The starting design is an antibody Fv set against a PadR family transcriptional regulator from Thalassobaculum. Every structure here, and every gain, loss or tie, is a computed estimate rather than a measurement.

Target sequence: MSIQEILHEEWRIAILTSLKALPGSVGYEGLLQKLVASYHHYYLTRDEMQSELRWLRDAGLVRLHDNVTPSRITYTATLSDKGLAVAEGRLRAAGVRLPGE

Starting design: VH: QVQLVQSGAEVKKPGASVKVSCKASGYTSDNNMIHWVRQAPGQGLEWMGTIIDKRGLTNYAQKFQGRVSMTRDTSTSTVYMELSSLRYEDTAVYYCARLELILVVLPGGYTEDLTMYWGQGTLVTVSS VL: QSVLTQPASVSGSPGQSITISCTGTSSDVRDLDYLSWYQQHPGKAPKLMIYEVDERPSGVSSRFSGSKSGNTASLTISGLQAEDEADYYCFSIANTLTLVFGGGTKLTVL

Predicted structure:
């Protein structure tokens, strides 16, 4: 497994864990970016964060609300029931590292 | 407060190896990510590589691939950088460093403060 | 080889403003999202002055400010003082785990 593949798996569990810690398990992409950097030490660019959020949506682990402005789209993510199970280590998802490893 | 304490200065001959230690304290995260950066006399800062986590996952700068090894001893909170096949141009001060983003989530927002904590540096002199 | 390019030196007189540039030269640092500036006095470890392009850490004078336009970031020092004479490095996080430093700029206060 390449270092990039390992990092993507690490980023994904860090995002899910950060979402779980937020009220209602809802988080704006900018706040998630900072939580992942501060608590998990992964410094994702804005584009990388958005790409991972879309991946997590497509895997059914989060729901995304599109915040549309004239200049760009940003995301607010909500942890799904499946996403919560993965964040707590109760369910394994391909492409996401198990928490606590 | 994060503190990084390095081993003392070393004098080595060309072709030898050097192993510099960096003992970390003041943080409790399982992610003990430590960067290694060197600075040759009169020159700029040069990233050598990063030891990422408790598993010993590493990422080395291309220039040092094959000559650098970074390891850790979790029982002592110490990381090591070993540079082999030393040359005169490897004479430098070697630093370990840790980047910390301190985030405080508040109602309606957050505050942040980013700090790079540096070890005191270890002078390695390669001389015949 | 450095992927962040800085001028080798700049100079200014006390009280003036000066600007040091930093230009990304490869695709993996083009974003500059985590572009930082470090000040280093001789014999000392570098001190962080600006992070995320334009954010100042606690305890750094408001005389230091940062900006970017396109692939170029700038550090501006206003009200130049003798103690500002130092080497200044830009720095970025590329591909999350890669730290990239510029070649450094020597600031001389005349």
């Amino acid at each position: 497994m390449s270092i990039q593949e390992i990092l993507h798996e690490e980023w994904r569990i860090a995002i899910l864990t950060s979402l779980k810690a937020l009220p209602g398990s809802v988080g704006y992409e900018g706040l998630l970016q900072k939580l992942v950097a501060s608590y998990h030490h992964y410094y994702l660019t804005r584009d990388e964060m958005q790409s991972e959020l879309r991946w997590l949506r497509d895997a059914g682990l989060v729901r995304l609300h599109d915040n549309v402005t004239p200049s760009r789209i940003t995301y607010t993510a909500t942890l799904s029931d499946k996403g919560l199970a993965v964040a707590e280590g109760r369910l394994r998802a391909a492409g996401v590292r198990l928490p606590g490893e | 407060q994060v503190q990084l304490v390095q081993s003392g200065a070393e004098v080595k001959k060309p072709g030898a190896s050097v192993k510099v230690s960096c003992k970390a304290s003041g943080y409790t995260s399982d992610n003990n990510m430590i960067h290694w950066v060197r600075q040759a006399p009169g020159q700029g800062l040069e990233w050598m590589g990063t030891i990422i986590d408790k598993r010993g996952l590493t990422n080395y700068a291309q220039k040092f691939q094959g000559r650098v090894s970074m390891t850790r001893d979790t029982s002592t909170s110490t990381v090591y950088m070993e540079l082999s096949s030393l040359r005169y141009e490897d004479t430098a001060v070697y630093y370990c460093a840790r980047l910390e983003l301190i985030l405080v989530v508040l109602p309606g927002g957050y505050t942040e403060d980013l700090t790079m904590y540096w070890g005191q540096g270890t002078l390695v002199t390669v001389s015949s | 080889q450095s992927v962040l390019t800085q001028p080798a030196s700049v100079s200014g007189s006390p009280g003036q403003s000066i600007t040091i540039s930093c230009t990304g030269t490869s695709s993996d640092v083009r974003d500059l999202d985590y572009l930082s500036w470090y000040q280093q006095h001789p014999g000392k470890a570098p001190k962080l002055m600006i992070y995320e392009v334009d954010e100042r850490p606690s305890g750094v004078s408001s005389r230091f400010s940062g900006s970017k336009s396109g692939n170029t970031a700038s550090l501006t020092i206003s009200g130049l003082q003798a103690e500002d004479e130092a080497d200044y490095y830009c720095f970025s996080i590329a591909n999350t785990l890669t730290l990239v430093f510029g070649g450094g700029t020597k600031l001389t206060v005349l």

Binder residues are marked HC (heavy chain) or LC (light chain) and numbered sequentially along each chain. Unmarked residues are the target's.

HC CDR3 lies along the target helix running through Leu31, Lys34 and Ser38 and reaches the following loop at His41 and Tyr43. HC CDR1 and LC CDR1 also meet that loop, while HC CDR2 and LC CDR3 cover the N-terminal helix from Ile3 to Trp11. Each candidate is compared with the baseline, the best design so far.

Problem: What does HC S29T + L101F do to the starting design?

Solution: The calculation disfavors it. HC Ser29 only grazes His41, whereas HC Leu101 rests on Ala37 and Ser38 and hydrogen-bonds to Ser38 through its backbone. A phenyl ring may be too bulky there, but the candidate cannot be placed reliably, so neither edit can be singled out.

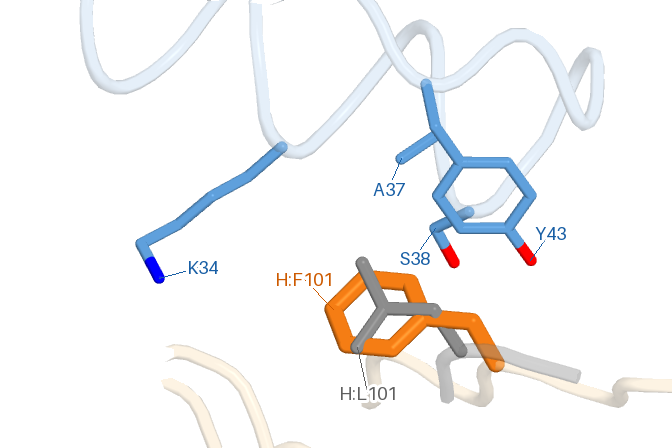
HC L101F near Lys34, Ala37, Ser38 and Tyr43, with the old side chain gray, the new one orange and the target's residues blue. Throughout, dashed lines are the polar contacts of just the one model drawn; the text goes by what most predictions agree on, which may be fewer bonds.

Problem: How does HC Y110R fare?

Solution: Predicted affinity falls sharply. HC Tyr110 lies against Leu31 and Lys34, and with arginine no dependable binding arrangement emerges. Losing the ring and bringing a positive charge toward Lys34 could both contribute.

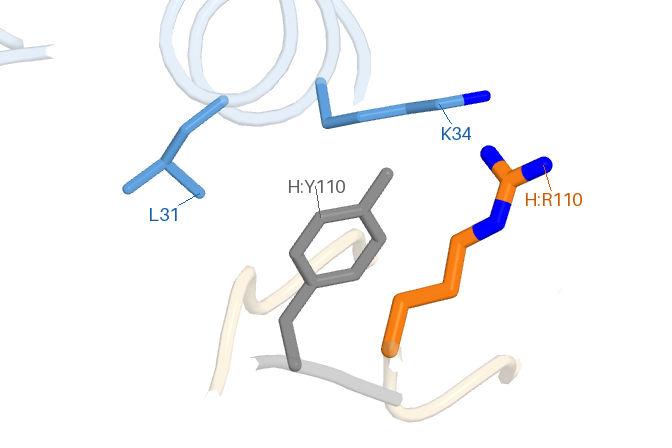
HC Y110R laid onto the earlier design's pose, beside Leu31 and Lys34.

Problem: What happens with HC M33L, in CDR1?

Solution: The predicted effect is positive, and this becomes the baseline. Methionine only brushes His41 and Tyr42, but leucine settles against His41 and hydrogen-bonds to it through the backbone. In CDR2, HC Lys54 gains a salt bridge to Glu10. The shorter, branched side chain seems to seat the heavy chain better.

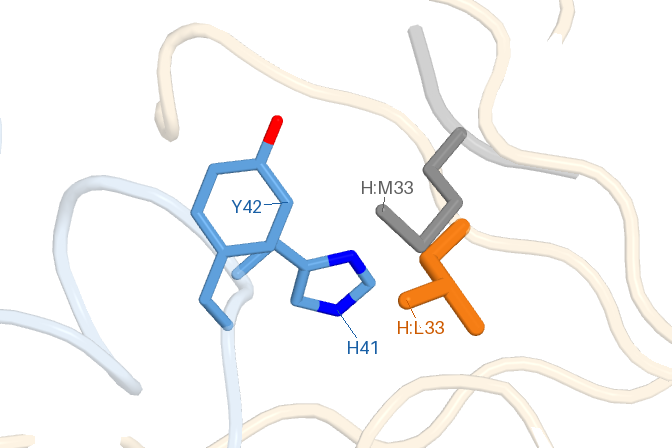
HC M33L beside His41 and Tyr42.

Problem: What about HC N31K, in the same loop?

Solution: It is predicted to be very harmful. Lysine still touches His41 but loses asparagine's hydrogen bond to the His40 backbone. HC Asp30 also loses its bonds to Tyr39 and His40, suggesting that the small amide helps position its neighbor.

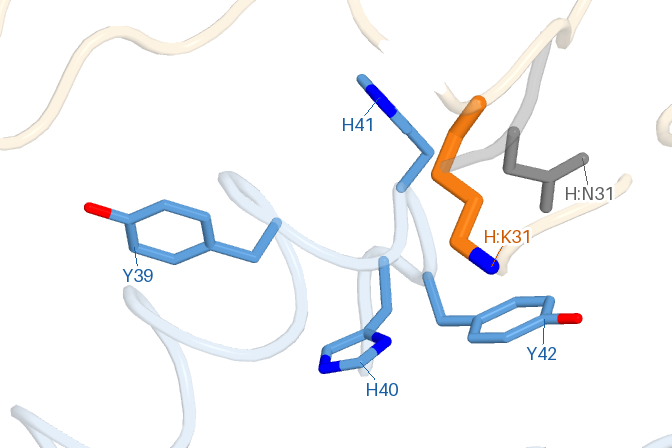
HC N31K with the target stretch from Tyr39 to Tyr42.

Problem: What comes of HC N32H + E112F?

Solution: Predicted affinity falls. HC Phe112 spreads over Leu31, Lys34, Leu35 and Ser38 but gives up glutamate's salt bridge to Lys34. HC His32 finds no lasting partner where asparagine skimmed His41, and CDR1 slips off Tyr39. Either edit could be responsible.

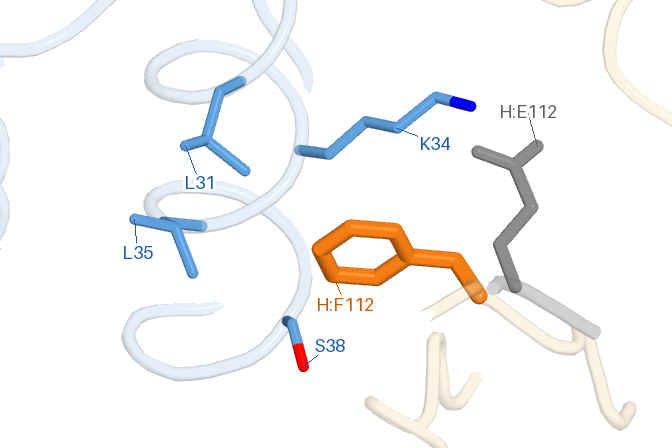
HC E112F against Leu31, Lys34, Leu35 and Ser38.

Problem: How does HC E100Y + L103Y, in CDR3, compare?

Solution: The calculation strongly disfavors it. HC Glu100 has only glancing contact with His41 and Tyr43, while HC Leu103 nestles against Lys34, Leu35 and Ser38. The tyrosines may crowd the loop, though the modelled complex is too uncertain to show this.

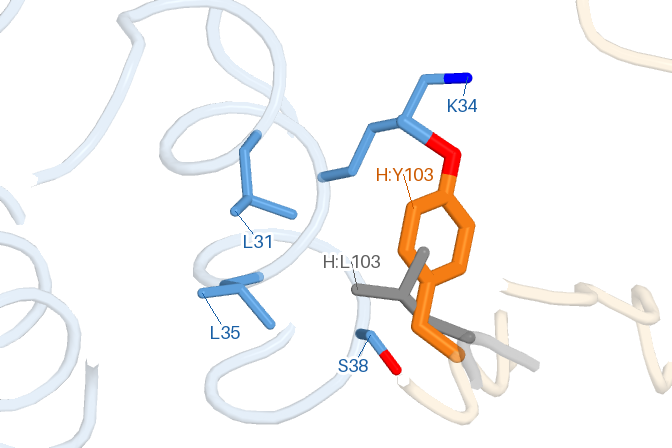
HC L103Y near Leu31, Lys34, Leu35 and Ser38.

Problem: What is the effect of HC L99P + E112D?

Solution: The predicted effect is strongly negative, and no trustworthy placement is found. HC Leu99 makes backbone hydrogen bonds to His41 and Tyr43, which proline, rigid and lacking an amide hydrogen, could disrupt. Aspartate keeps the charge of HC Glu112 but may fall short of Lys34.

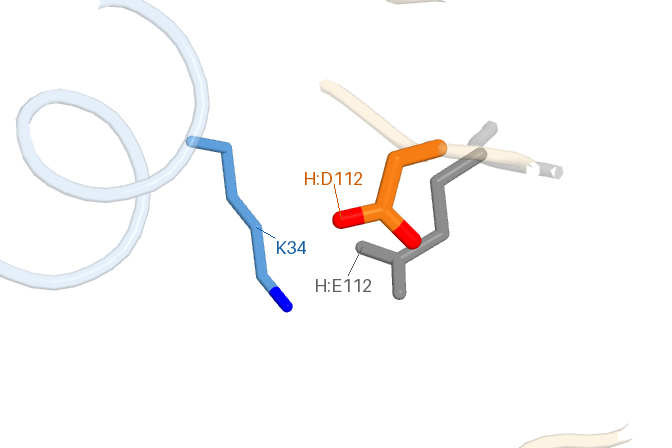
HC E112D laid onto the earlier design's pose, next to Lys34.

Problem: Where does HC N31D + K54Y lead?

Solution: The pair is predicted to be harmful. HC Tyr54 touches Glu10 but cannot replace lysine's salt bridge. HC Asp31, although similar to asparagine in shape, loses the bond to the His40 backbone. Both losses are plausible causes.

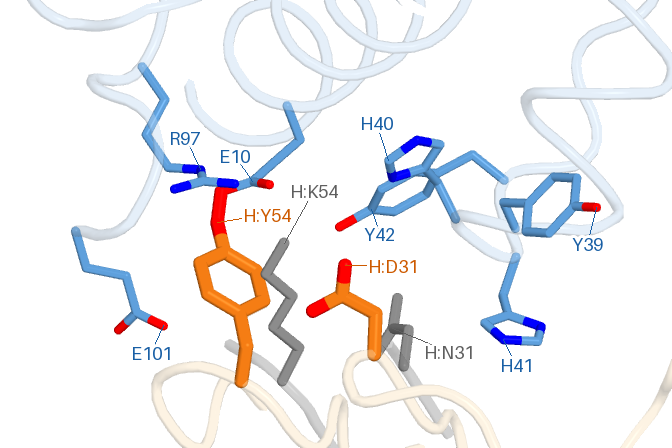
HC K54Y + N31D with Glu10, Arg97 and the stretch from Tyr39 to Tyr42.

Problem: What follows from HC S29E + D30E?

Solution: Predicted affinity drops. HC Ser29 sits against Tyr39, and HC Asp30 hydrogen-bonds to Tyr39 and His40, but the glutamates merely graze His40 and His41. HC Leu33 and HC Leu99 also lose their backbone bonds to His41. This close approach appears to suit shorter side chains.

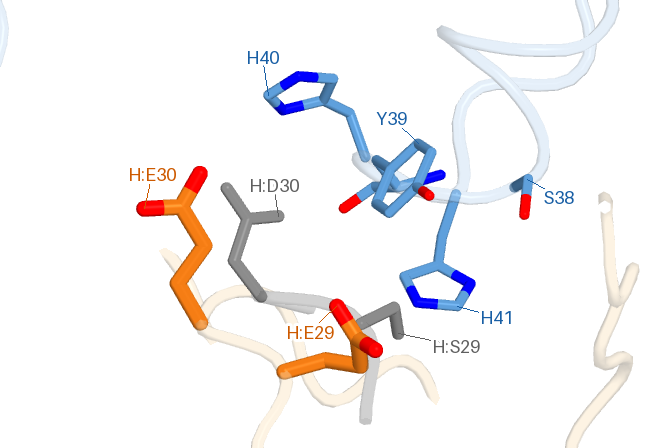
HC S29E + D30E alongside Ser38, Tyr39, His40 and His41.

Problem: How does HC R55Y + LC E55K fare?

Solution: The calculation favors it, and both edits join the baseline. HC Arg55 forms a salt bridge with Glu10 but sits near the like-charged Arg97. Tyrosine hydrogen-bonds to Glu10 and lies against Ile6 and Arg97 without that repulsion. LC Lys55 comes near Lys34, hardly an obvious benefit, where glutamate had no steady contact. Tyrosine looks the likelier contributor, but it is not tested alone.

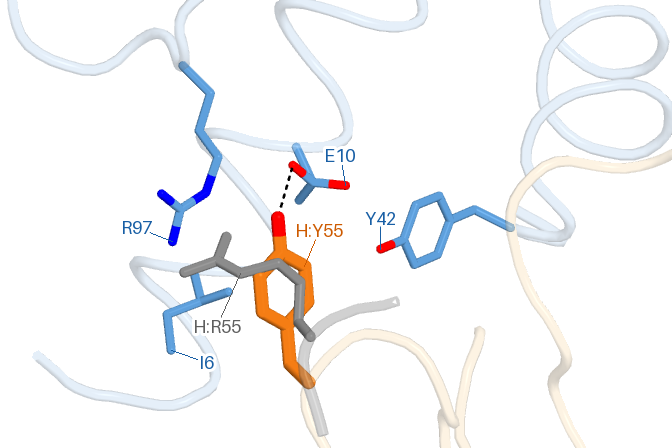
HC R55Y among Ile6, Glu10, Tyr42 and Arg97.

Problem: What does HC T58A + LC Y34N bring?

Solution: Predicted affinity rises, and the pair is carried forward. The edited positions do not explain why. HC Ala58 skims Ile3 as threonine did, and LC Asn34 gives up tyrosine's hydrogen bonds to Gln33 and the Arg46 backbone. Elsewhere, HC Leu33, HC Ile52 and HC Leu114 gain contact with Tyr42, Leu7 and Tyr43 respectively, so the Fv may settle differently.

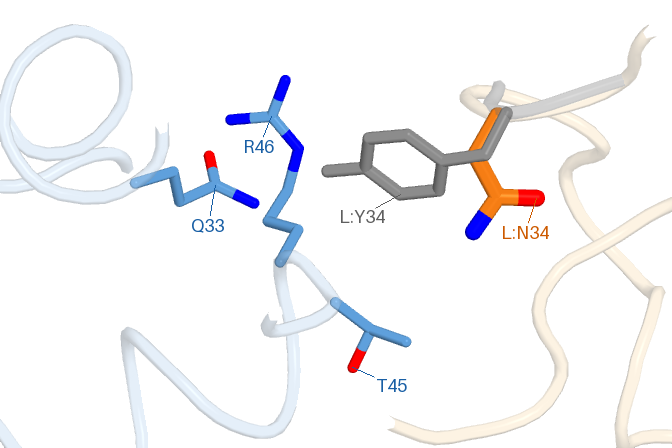
LC Y34N near Gln33, Thr45 and Arg46.

Problem: What does HC E112F do on its own?

Solution: The predicted effect is negative. The ring touches Leu31 and Lys34, but the salt bridge goes and HC Leu103 lifts off the helix. Both candidates with this phenylalanine lose the charge pair, which suggests it is worth more than added nonpolar contact.

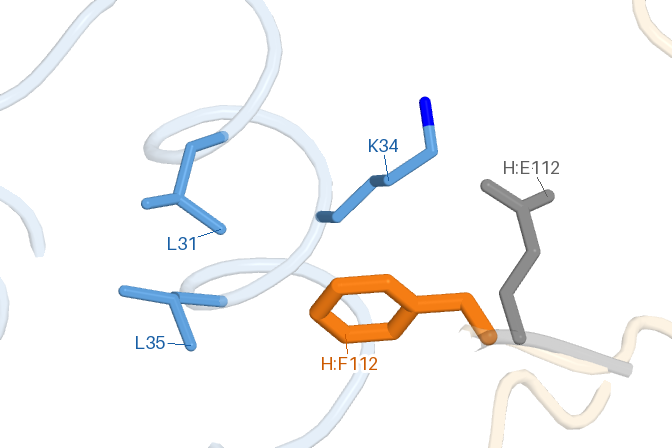
HC E112F beside Leu31, Lys34 and Leu35.

Problem: How does HC N31K + E100D turn out?

Solution: It is disfavored by the calculation. HC Asn31 now hydrogen-bonds to Tyr42 as well as the His40 backbone, whereas lysine holds no steady contact, and HC Asp30 again lets go. HC Asp100 gains a backbone bond to Tyr43, apparently too little to compensate.

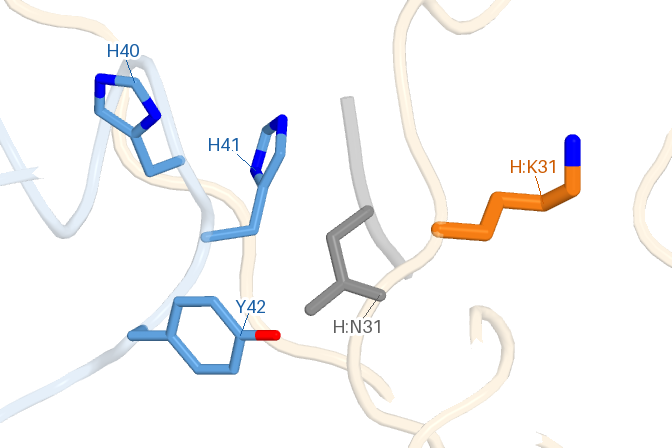
HC N31K near His40, His41 and Tyr42.

Problem: And HC N31K + N32H?

Solution: The pair is predicted to be harmless but no real gain, so the baseline stays. The bonds from HC Asn31 and HC Asp30 vanish again. This time HC His32 lies against His41 and hydrogen-bonds to it, and CDR3 adds backbone bonds to Ser38 and Tyr43. These gains may offset the losses.

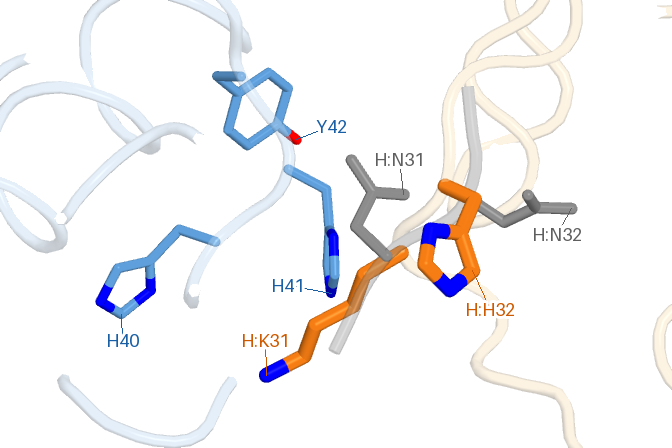
HC N31K + N32H with His40, His41 and Tyr42.

Problem: What is the result of HC Y55R + LC N95S?

Solution: Predicted affinity falls. Arginine restores the Glu10 salt bridge, but it also restores the like-charge encounter with Arg97 and loses tyrosine's contact with Ile6. LC Ser95, like asparagine, only brushes Thr45 and Glu48. That points to HC position 55, without isolating it.

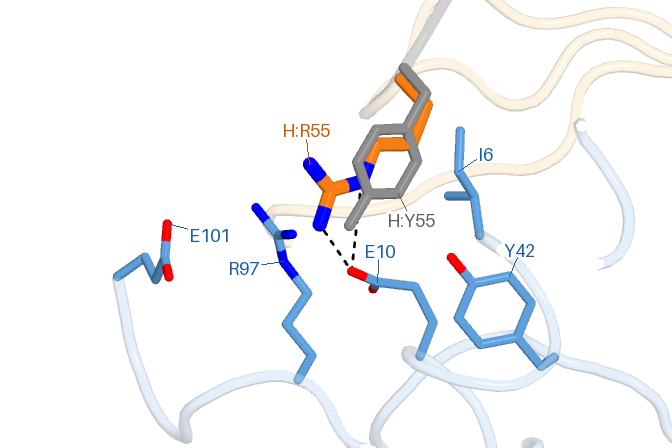
HC Y55R among Ile6, Glu10, Tyr42, Arg97 and Glu101.

The best design overall carries HC M33L + R55Y + T58A and LC Y34N + E55K. Its interface is confidently modelled, and it is predicted to bind far better than the start.

Final design: VH: QVQLVQSGAEVKKPGASVKVSCKASGYTSDNNLIHWVRQAPGQGLEWMGTIIDKYGLANYAQKFQGRVSMTRDTSTSTVYMELSSLRYEDTAVYYCARLELILVVLPGGYTEDLTMYWGQGTLVTVSS VL: QSVLTQPASVSGSPGQSITISCTGTSSDVRDLDNLSWYQQHPGKAPKLMIYEVDKRPSGVSSRFSGSKSGNTASLTISGLQAEDEADYYCFSIANTLTLVFGGGTKLTVL

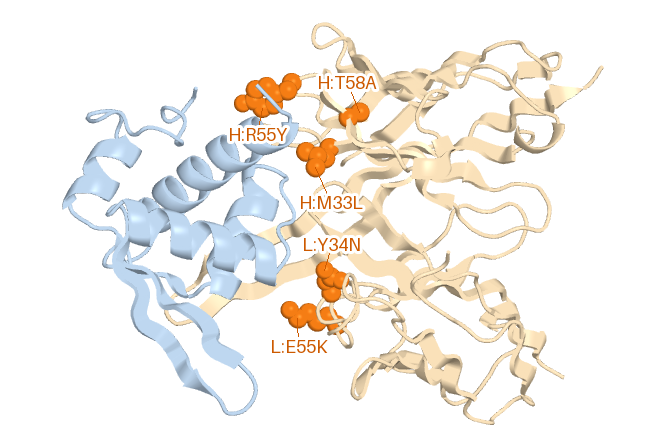
The final complex, with the target pale blue, the binder pale orange and side chains that differ from the start as orange spheres.

What does this target want? Along Tyr39 to Tyr43, the predictions favor a close, hydrogen-bonded fit: short polar side chains at HC Asp30 and HC Asn31, with HC Leu33 and HC Leu99 supplying nonpolar contact and backbone bonds. On the Lys34 helix, they favor keeping HC Leu101, HC Leu103 and HC Tyr110, with HC Glu112 pairing with the lysine. Around Glu10, they favor a positive HC Lys54 beside a neutral, aromatic HC Tyr55 that can also meet Arg97. The light chain adds contacts that the edits never probe, including LC Glu52 with Lys34 and LC Thr96 with Trp11.

The predictions argue against giving up the Glu10 or Lys34 charge pairs, placing arginine at HC 55 or 110, and replacing HC Asn31 without compensating contacts. More tentatively, since these edits come in pairs, they disfavor longer acidic side chains at HC 29 and 30, proline at HC 99, and rings in place of HC Leu101 or HC Leu103.